Reshaping a minibinder against a putative pterin-4-alpha-carbinolamine dehydratase

The starting design is a 79-residue minibinder that rests mainly through its first and third helices on a putative pterin-4-alpha-carbinolamine dehydratase from Alphaproteobacteria. All structures and effects described here are computed predictions, unconfirmed by experiment.

Target sequence: MTNNNSVKLKNIEIKKLVSHLNGWTLDQEYKAIIKSFVFKDFEEAFSWMISISSIAEEMNHHPEWKNVYNKVDVLLSTHDVLGLTKKDFLLAKLMDKEFEK

Starting binder sequence: MKYSKKQLKDKIEVLREFIEDVDEAIEEGDKEFYSSGEPKEILENFYNMFKRQYELNKEKDKDLKKALKEIEKALKKLS

A model of the two together, with the target as the first chain:
């Protein structure tokens, strides 16, 4: 029994939520949202990742991501429901806010 | 561990947008969402985050205090 209280979003809700984000791409199966963040240099990319890691830990909801130099590729999904939840979209918003200096 | 003023402002903004989503779900009767436990869990996570930041600062932040009260009000609606 998995009791994390996540609610899988329906495709119409996902389309609406994605339309309010900037630069996030929805995968074909509506199971993940994806964005690449590009920074001035490695130090800024890594500092941003440190800030996000704190947020992710507080939310108990963590991204799949890869850092190469000044670029961070992010994928957000909720594995427990094999799809997307409000947590994915909240984390996406906070990632964007941290990127906006 | 300690968030900047900008980081706190951004998080409070996201919290308020989420509270609006919860209020809308209740008004529209979306019981699958508002009765699920997910919005309560999310609000509790924000509460704990803001409570820790409020206590870490020697000078108590008025915006954090207000945000904590807003979360308490939203949680009562879900109880």
């Amino acid at each position: 029994m998995t009791n994390n209280n996540s609610v899988k979003l329906k495709n119409i809700e996902i389309k609406k939520l994605v339309s309010h984000l900037n630069g996030w791409t929805l995968d074909q199966e509506y199971k993940a949202i994806i964005k690449s963040f590009v920074f001035k240099d490695f130090e800024e990319a890594f500092s941003w990742m440190i800030s996000i890691s704190s947020i992710a830990e507080e939310m108990n909801h963590h991204p799949e991501w890869k850092n190469v130099y000044n670029k961070v590729d992010v994928l957000l999904s909720t594995h427990d429901v094999l799809g997307l939840t409000k947590k994915d979209f909240l984390l996406a918003k906070l990632m964007d806010k941290e990127f906006e200096k | 561990m300690k968030y900047s003023k900008k980081q706190l402002k951004d998080k409070i903004e996201v919290l308020r947008e989420f509270i609006e989503d919860v209020d809308e779900a209740i008004e529209e009767g979306d019981k699958e969402f508002y009765s699920s436990g997910e919005p309560k869990e999310i609000l509790e996570n924000f509460y704990n985050m803001f409570k820790r930041q409020y206590e870490l600062n020697k000078e108590k932040d008025k915006d954090l205090k207000k945000a904590l009260k807003e979360i308490e009000k939203a949680l009562k609606k879900l109880s």

The binder's first helix lays Lys11, Val14 and Phe18 along target Ile55, Leu94 and Leu90, while its acidic side chains pair with target Lys86, Lys93 and Lys97. Its third helix runs from the target's N-terminal loop to target Glu58 and Met59. Each mutant is built on the best design so far and compared with it, and every change is in the binder.

What does Glu32→Ile + Glu38→Asp do? Glu32, in the second helix, forms a salt bridge with target Lys10. Glu38, in the third, touches target Asn5 and Ser6 and hydrogen-bonds to the backbone of target Val7.

Result: The pair is expected to reduce affinity greatly, and no reliable binding arrangement emerges. Losing a charge pair or shortening the reach to the loop could each be responsible.

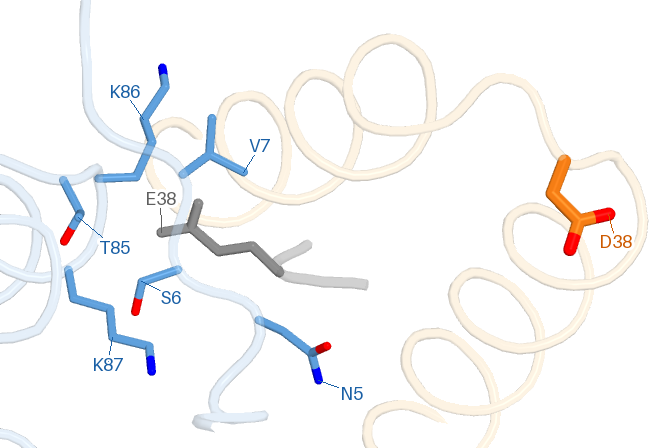
Glu38→Asp overlaid on the earlier pose, with the old side chain gray, the new one orange and target residues, including Asn5, Ser6 and Val7, blue. Here and below, any dashes link polar atoms that lie close in one sampled model; the text goes by what most predictions agree on, which may be fewer bonds.

How does Glu38→Ser + Arg52→Lys fare? It alters the same loop contact and the third helix's salt bridge to target Glu58.

Result: Reduced affinity is expected, with the binder's placement uncertain. Both replacements are shorter and may miss their partners.

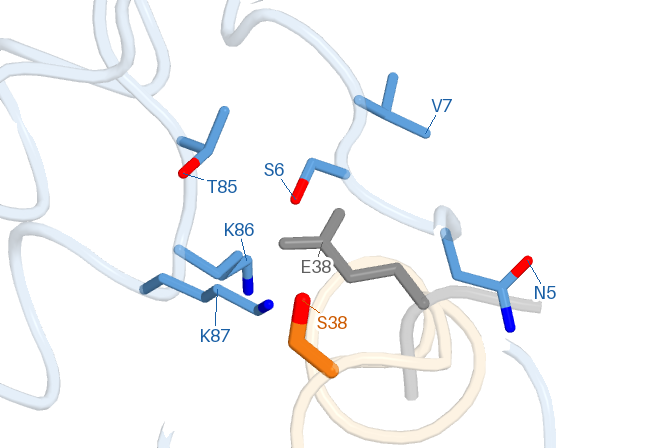
Glu38→Ser beside target Asn5, Ser6 and Val7.

What follows from Tyr3→Gln? Tyr3, in the binder's opening loop, hydrogen-bonds to target Ser54.

Result: This change alone is expected to reduce affinity sharply, leaving no dependable pose. Glutamine can also hydrogen-bond, so the ring's reach or shape probably matters.

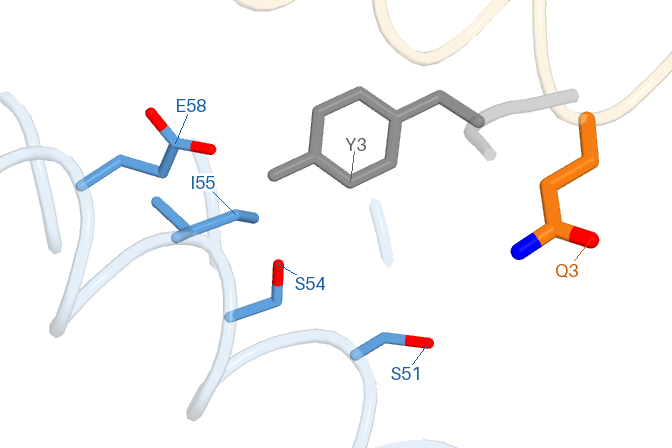
Tyr3→Gln overlaid on the earlier pose, near target Ser54, Ile55 and Glu58.

What about Gln7→Gly + Glu13→Gln in the first helix? Gln7 hydrogen-bonds to target Glu98, and Glu13 pairs with target Lys97.

Result: The mutant is expected to reduce affinity and cannot be placed reliably. It removes a hydrogen-bonding group and a charge, and glycine may also loosen the helix.

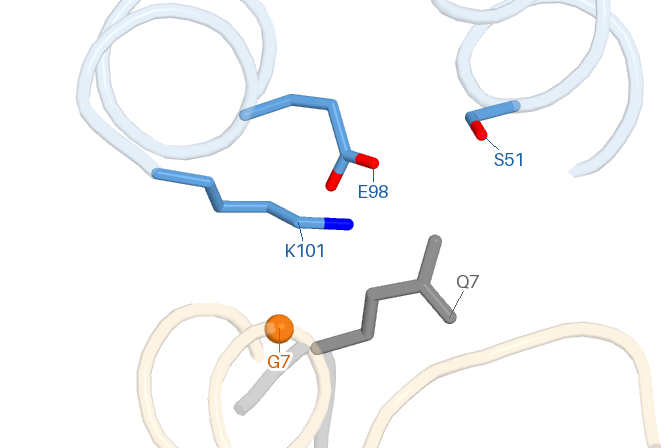
Gln7→Gly near target Ser51, Glu98 and Lys101.

What happens with Asp21→Tyr? Asp21, in the first helix, forms a salt bridge with target Lys86.

Result: Predicted affinity is reduced, and the pose is unsettled. A bulky neutral ring is probably a poor substitute for an acid beside this lysine.

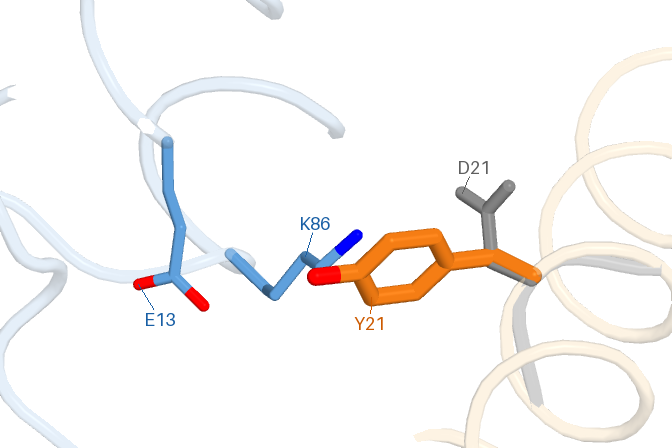
Asp21→Tyr overlaid on the earlier pose, near target Glu13 and Lys86.

How does Glu17→Gln + Asn45→Lys compare? Glu17, in the first helix, pairs with target Lys93. Asn45, in the third, touches target Met59 and hydrogen-bonds to its backbone.

Result: These changes are expected to reduce affinity, with no clear docking. Both make the binder more positive, which may not suit the lysines near these sites.

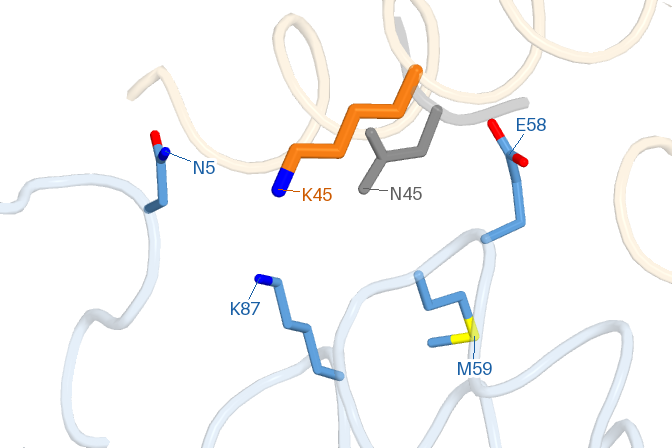
Asn45→Lys near target Glu58, Met59 and Lys87.

What is the effect of Phe33→Met? This second-helix ring leans on target Lys86.

Result: Affinity is expected to stay about the same, and the change is not kept. Methionine touches the same lysine, suggesting that this contact needs no ring.

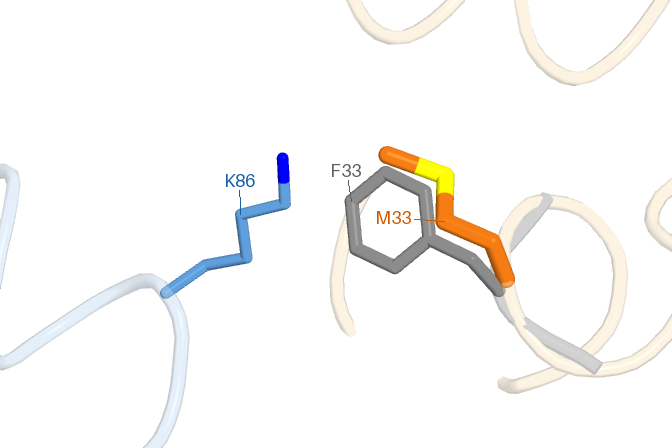
Phe33→Met beside target Lys86.

What does Lys11→Asp do? The long chain of Lys11 lies against target Ile55 and Leu94.

Result: It is expected to reduce affinity, and the new contacts are uncertain. A short, charged aspartate probably cannot cover this hydrophobic patch as lysine's carbon chain does.

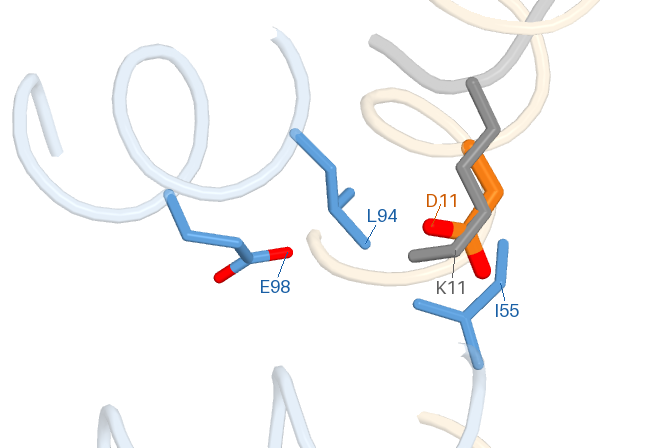
Lys11→Asp near target Ile55, Leu94 and Glu98.

How does Ile42→Tyr fare? Ile42, in the third helix, nestles against target Lys87 and Leu90.

Result: A large reduction in affinity is expected, with no trustworthy pose. Tyrosine may be too large or too polar for this space.

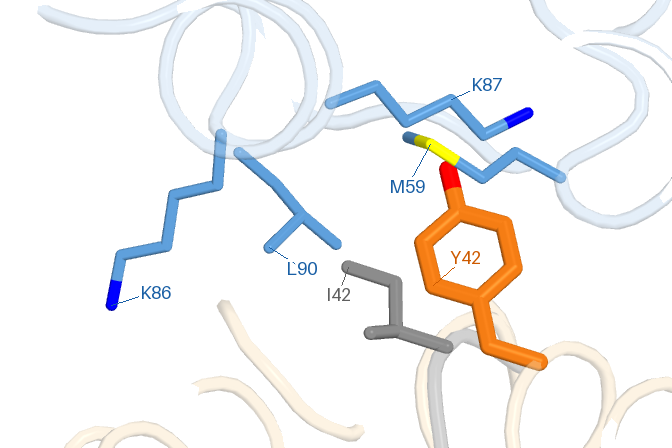
Ile42→Tyr among target Met59, Lys86, Lys87 and Leu90.

What comes of Ser35→Ala? Ser35, in the second helix, has no lasting contact with the target.

Result: The change is expected to enhance affinity and is carried forward. Alanine makes no lasting contact either, so contacts do not explain the gain, though it may steady the helix.

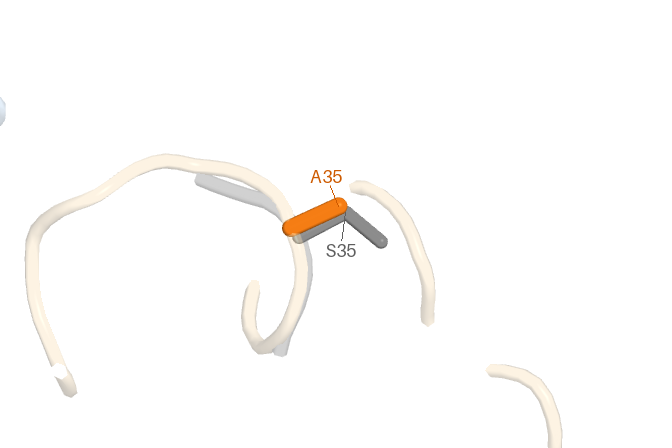
Ser35→Ala, with no target residue close enough to show.

What about Asn45→Ser? Asn45 hydrogen-bonds to the backbone of target Met59.

Result: Enhanced affinity is expected, and serine is kept. It bonds to the backbone of target Glu58 and touches both that residue and Met59. Binder Asn48 and Met49 gain contacts with target Glu58 and Ile55, respectively, so the smaller residue may let the helix settle closer.

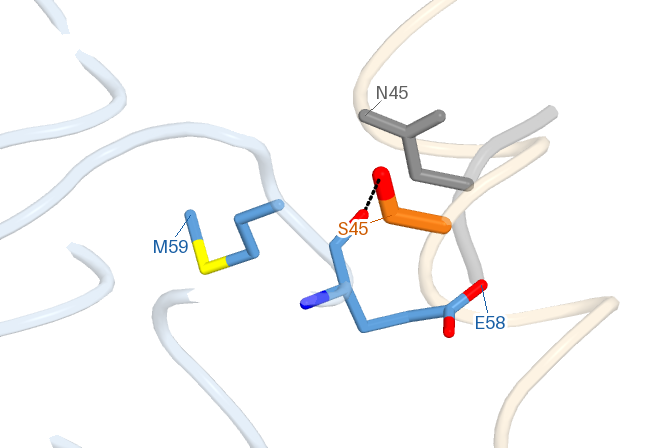
Asn45→Ser beside target Glu58 and Met59.

What happens with Lys6→Glu + Ser45→Tyr? Lys6, in the first helix, bonds to the target backbone at Lys97 and Glu100 and touches target Lys101. Ser45 bonds to the backbone of target Glu58.

Result: Together they are expected to reduce affinity greatly. Glu6 pairs with target Lys101 and Tyr45 still touches target Glu58 and Met59, but the backbone bonds disappear. Binder Lys11 and Phe18 also lose hydrophobic contacts, suggesting a shift that new salt bridges cannot offset.

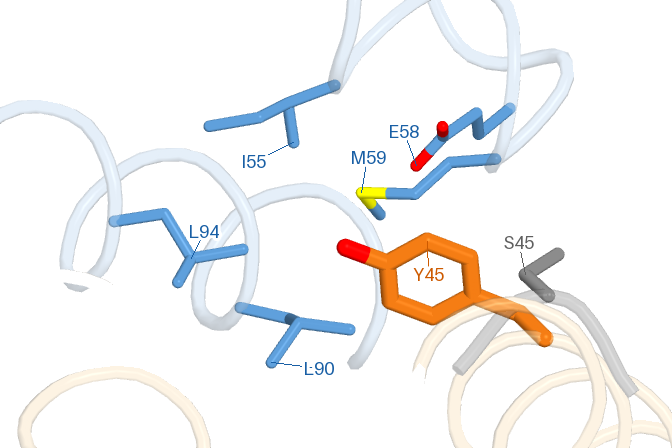
Ser45→Tyr near target Ile55, Glu58 and Met59.

How does Asp10→Tyr + Glu38→Arg compare? Asp10, in the first helix, rests on target Lys97, and Glu38 bonds to the backbone of target Val7.

Result: Expected affinity is sharply reduced, and no convincing pose remains. Arginine cannot accept a backbone hydrogen bond as glutamate can, although the tyrosine may share the blame.

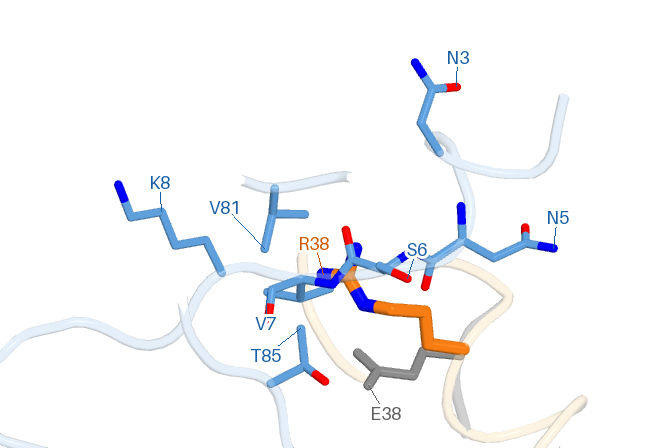
Glu38→Arg overlaid on the earlier pose, near target Asn5, Ser6, Val7 and Lys8.

What follows from Gln7→Asn? Gln7 lies against target Glu98 and hydrogen-bonds to it.

Result: This is expected to reduce affinity greatly, leaving the binder's position in doubt. The amide is retained on a chain one carbon shorter, so reach appears important.

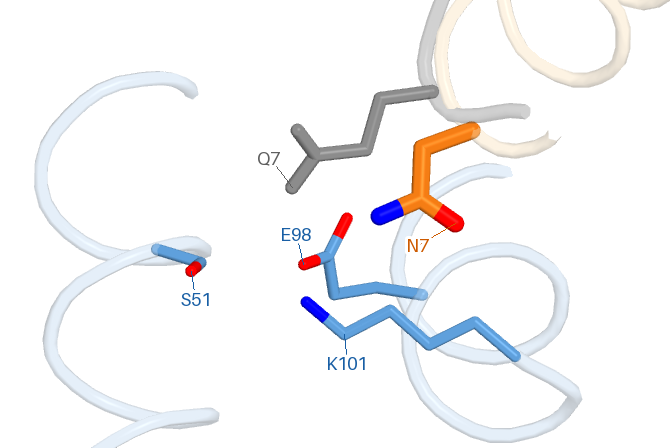
Gln7→Asn near target Ser51, Glu98 and Lys101.

What does Lys11→Phe + Asp21→Glu do? In the best design so far, Lys11 touches target Ile55 and pairs with target Glu98, while Asp21 pairs with target Lys86.

Result: The mutant is expected to enhance affinity, and both changes are kept. Phe11 gives up the salt bridge but covers target Ile55 and Leu94, and Glu21 reaches both target Lys86 and Lys93. Better hydrophobic cover and wider charge pairing could each contribute.

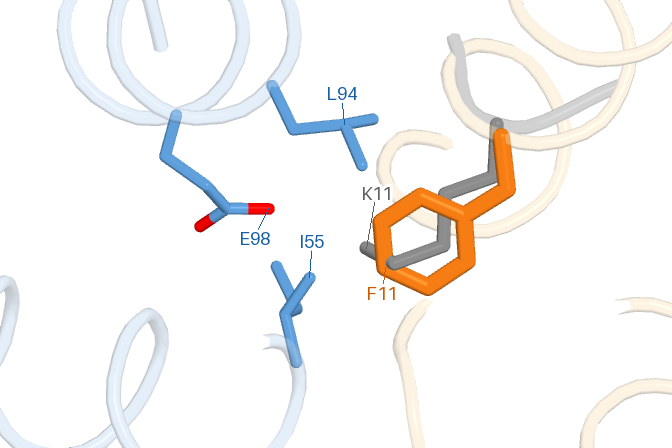
Lys11→Phe near target Ile55, Leu94 and Glu98.

What comes of Glu44→Lys + Ser45→Asn? Glu44, in the third helix, has no lasting target contact, and Ser45 by now only grazes target Glu58 and Met59.

Result: Predicted affinity is enhanced, and both changes carry forward. Asn45 regains its backbone bond to target Met59, which binder Phe46 now touches too, while Lys44 finds no steady partner. The preference at position 45 may depend on the surrounding design, or Lys44 may help indirectly.

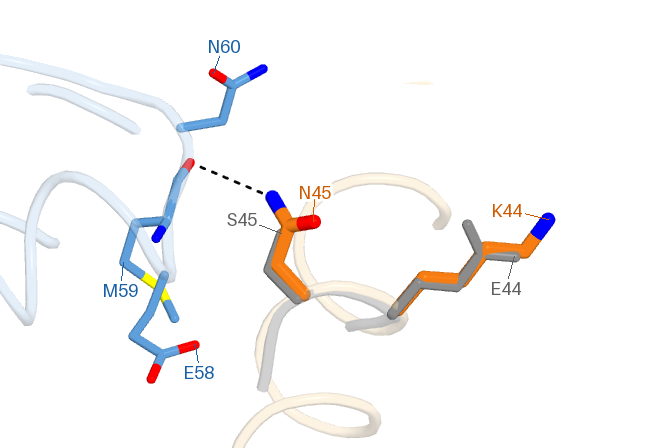
Glu44→Lys + Ser45→Asn near target Glu58, Met59 and Asn60.

How does Ser36→Thr + Met49→Gly fare? Ser36, in the second helix, brushes target Asn5 and Val7. Met49, in the third, lies across target Glu58 and Met59.

Result: Greatly reduced affinity is expected. Thr36 settles against target Val7, but Gly49 hardly reaches target Glu58, and binder Tyr3 and Gln7 lose their bonds to target Ser54 and Glu98. Lost methionine packing and a looser helix are plausible causes, though neither change is tested alone.

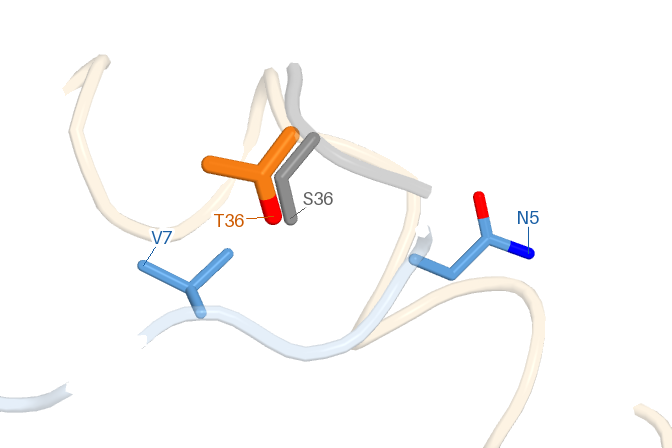
Ser36→Thr beside target Asn5 and Val7.

What about Glu38→Asp + Glu41→Ile? Glu38 holds the target loop at Ser6 and Val7, and Glu41, a turn along the helix, pairs with target Lys87.

Result: The combination is expected to reduce affinity steeply. Asp38 touches target Ser6 but loses the backbone bond, and Ile41 trades the salt bridge for a glancing contact with target Asn3. Either loss could matter.

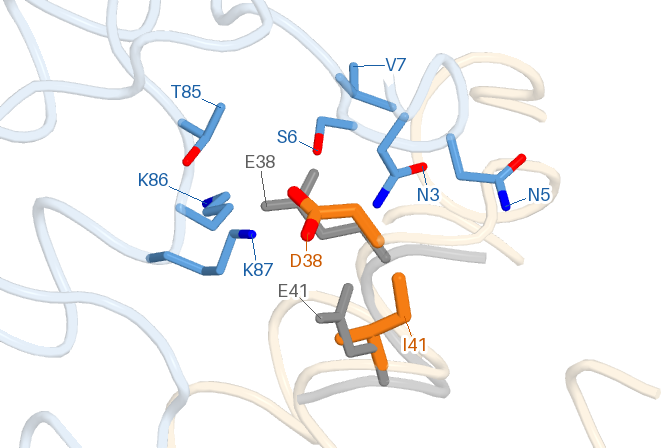
Glu38→Asp + Glu41→Ile near target Asn3, Ser6, Val7 and Lys87.

What is the effect of Glu13→Ala + Val14→Leu? Glu13 pairs with target Lys97, and Val14 sits against target Lys93 and Leu94.

Result: A reduction in affinity is expected. Ala13 loses the salt bridge, and although Leu14 keeps valine's partners, binder Phe18 and Ile42 lose contact with target Leu90. The missing charge, the added bulk or both may be responsible.

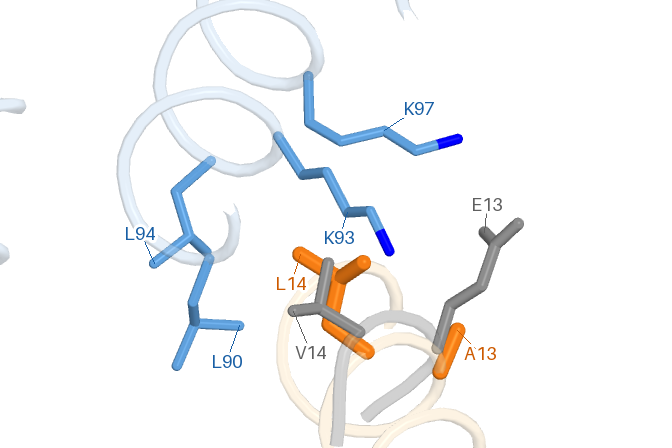
Glu13→Ala + Val14→Leu near target Leu90, Lys93, Leu94 and Lys97.

The best design overall carries Lys11→Phe + Asp21→Glu + Ser35→Ala + Glu44→Lys, with position 45 back at asparagine. Its interface is confidently predicted, and the changes together are expected to enhance affinity greatly over the start.

Final binder sequence: MKYSKKQLKDFIEVLREFIEEVDEAIEEGDKEFYASGEPKEILKNFYNMFKRQYELNKEKDKDLKKALKEIEKALKKLS

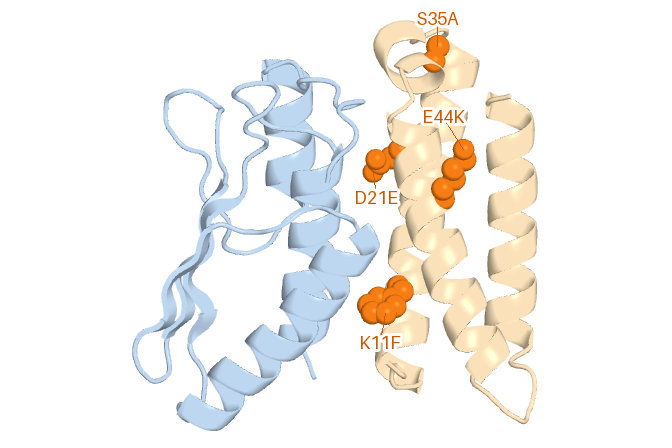
The final complex, with the target pale blue, the binder pale orange and side chains that differ from the start as orange spheres.

The predictions favor a binder that covers target Ile55, Met59, Leu90 and Leu94 with well-fitted hydrophobic side chains, here Phe11, Val14, Phe18, Ile42, Phe46 and Met49. Around these they favor acids at binder positions 13, 17, 21 and 41, facing the target's lysines, and Arg52 opposite target Glu58. Hydrogen bonds appear to need the proper reach: tyrosine at binder position 3, glutamine at 7, glutamate at 38, and asparagine or serine at 45, depending on context. Alanine is favored over serine at 35 despite making no steady contact.

Single changes argue against shortening binder Tyr3 or Gln7, placing aspartate at 11, or placing tyrosine at 21 or 42. With less certainty, because the changes come in pairs, the predictions also disfavor replacing Glu38, removing acids that face lysines, putting large residues at 45, and introducing glycine into the contacting helices.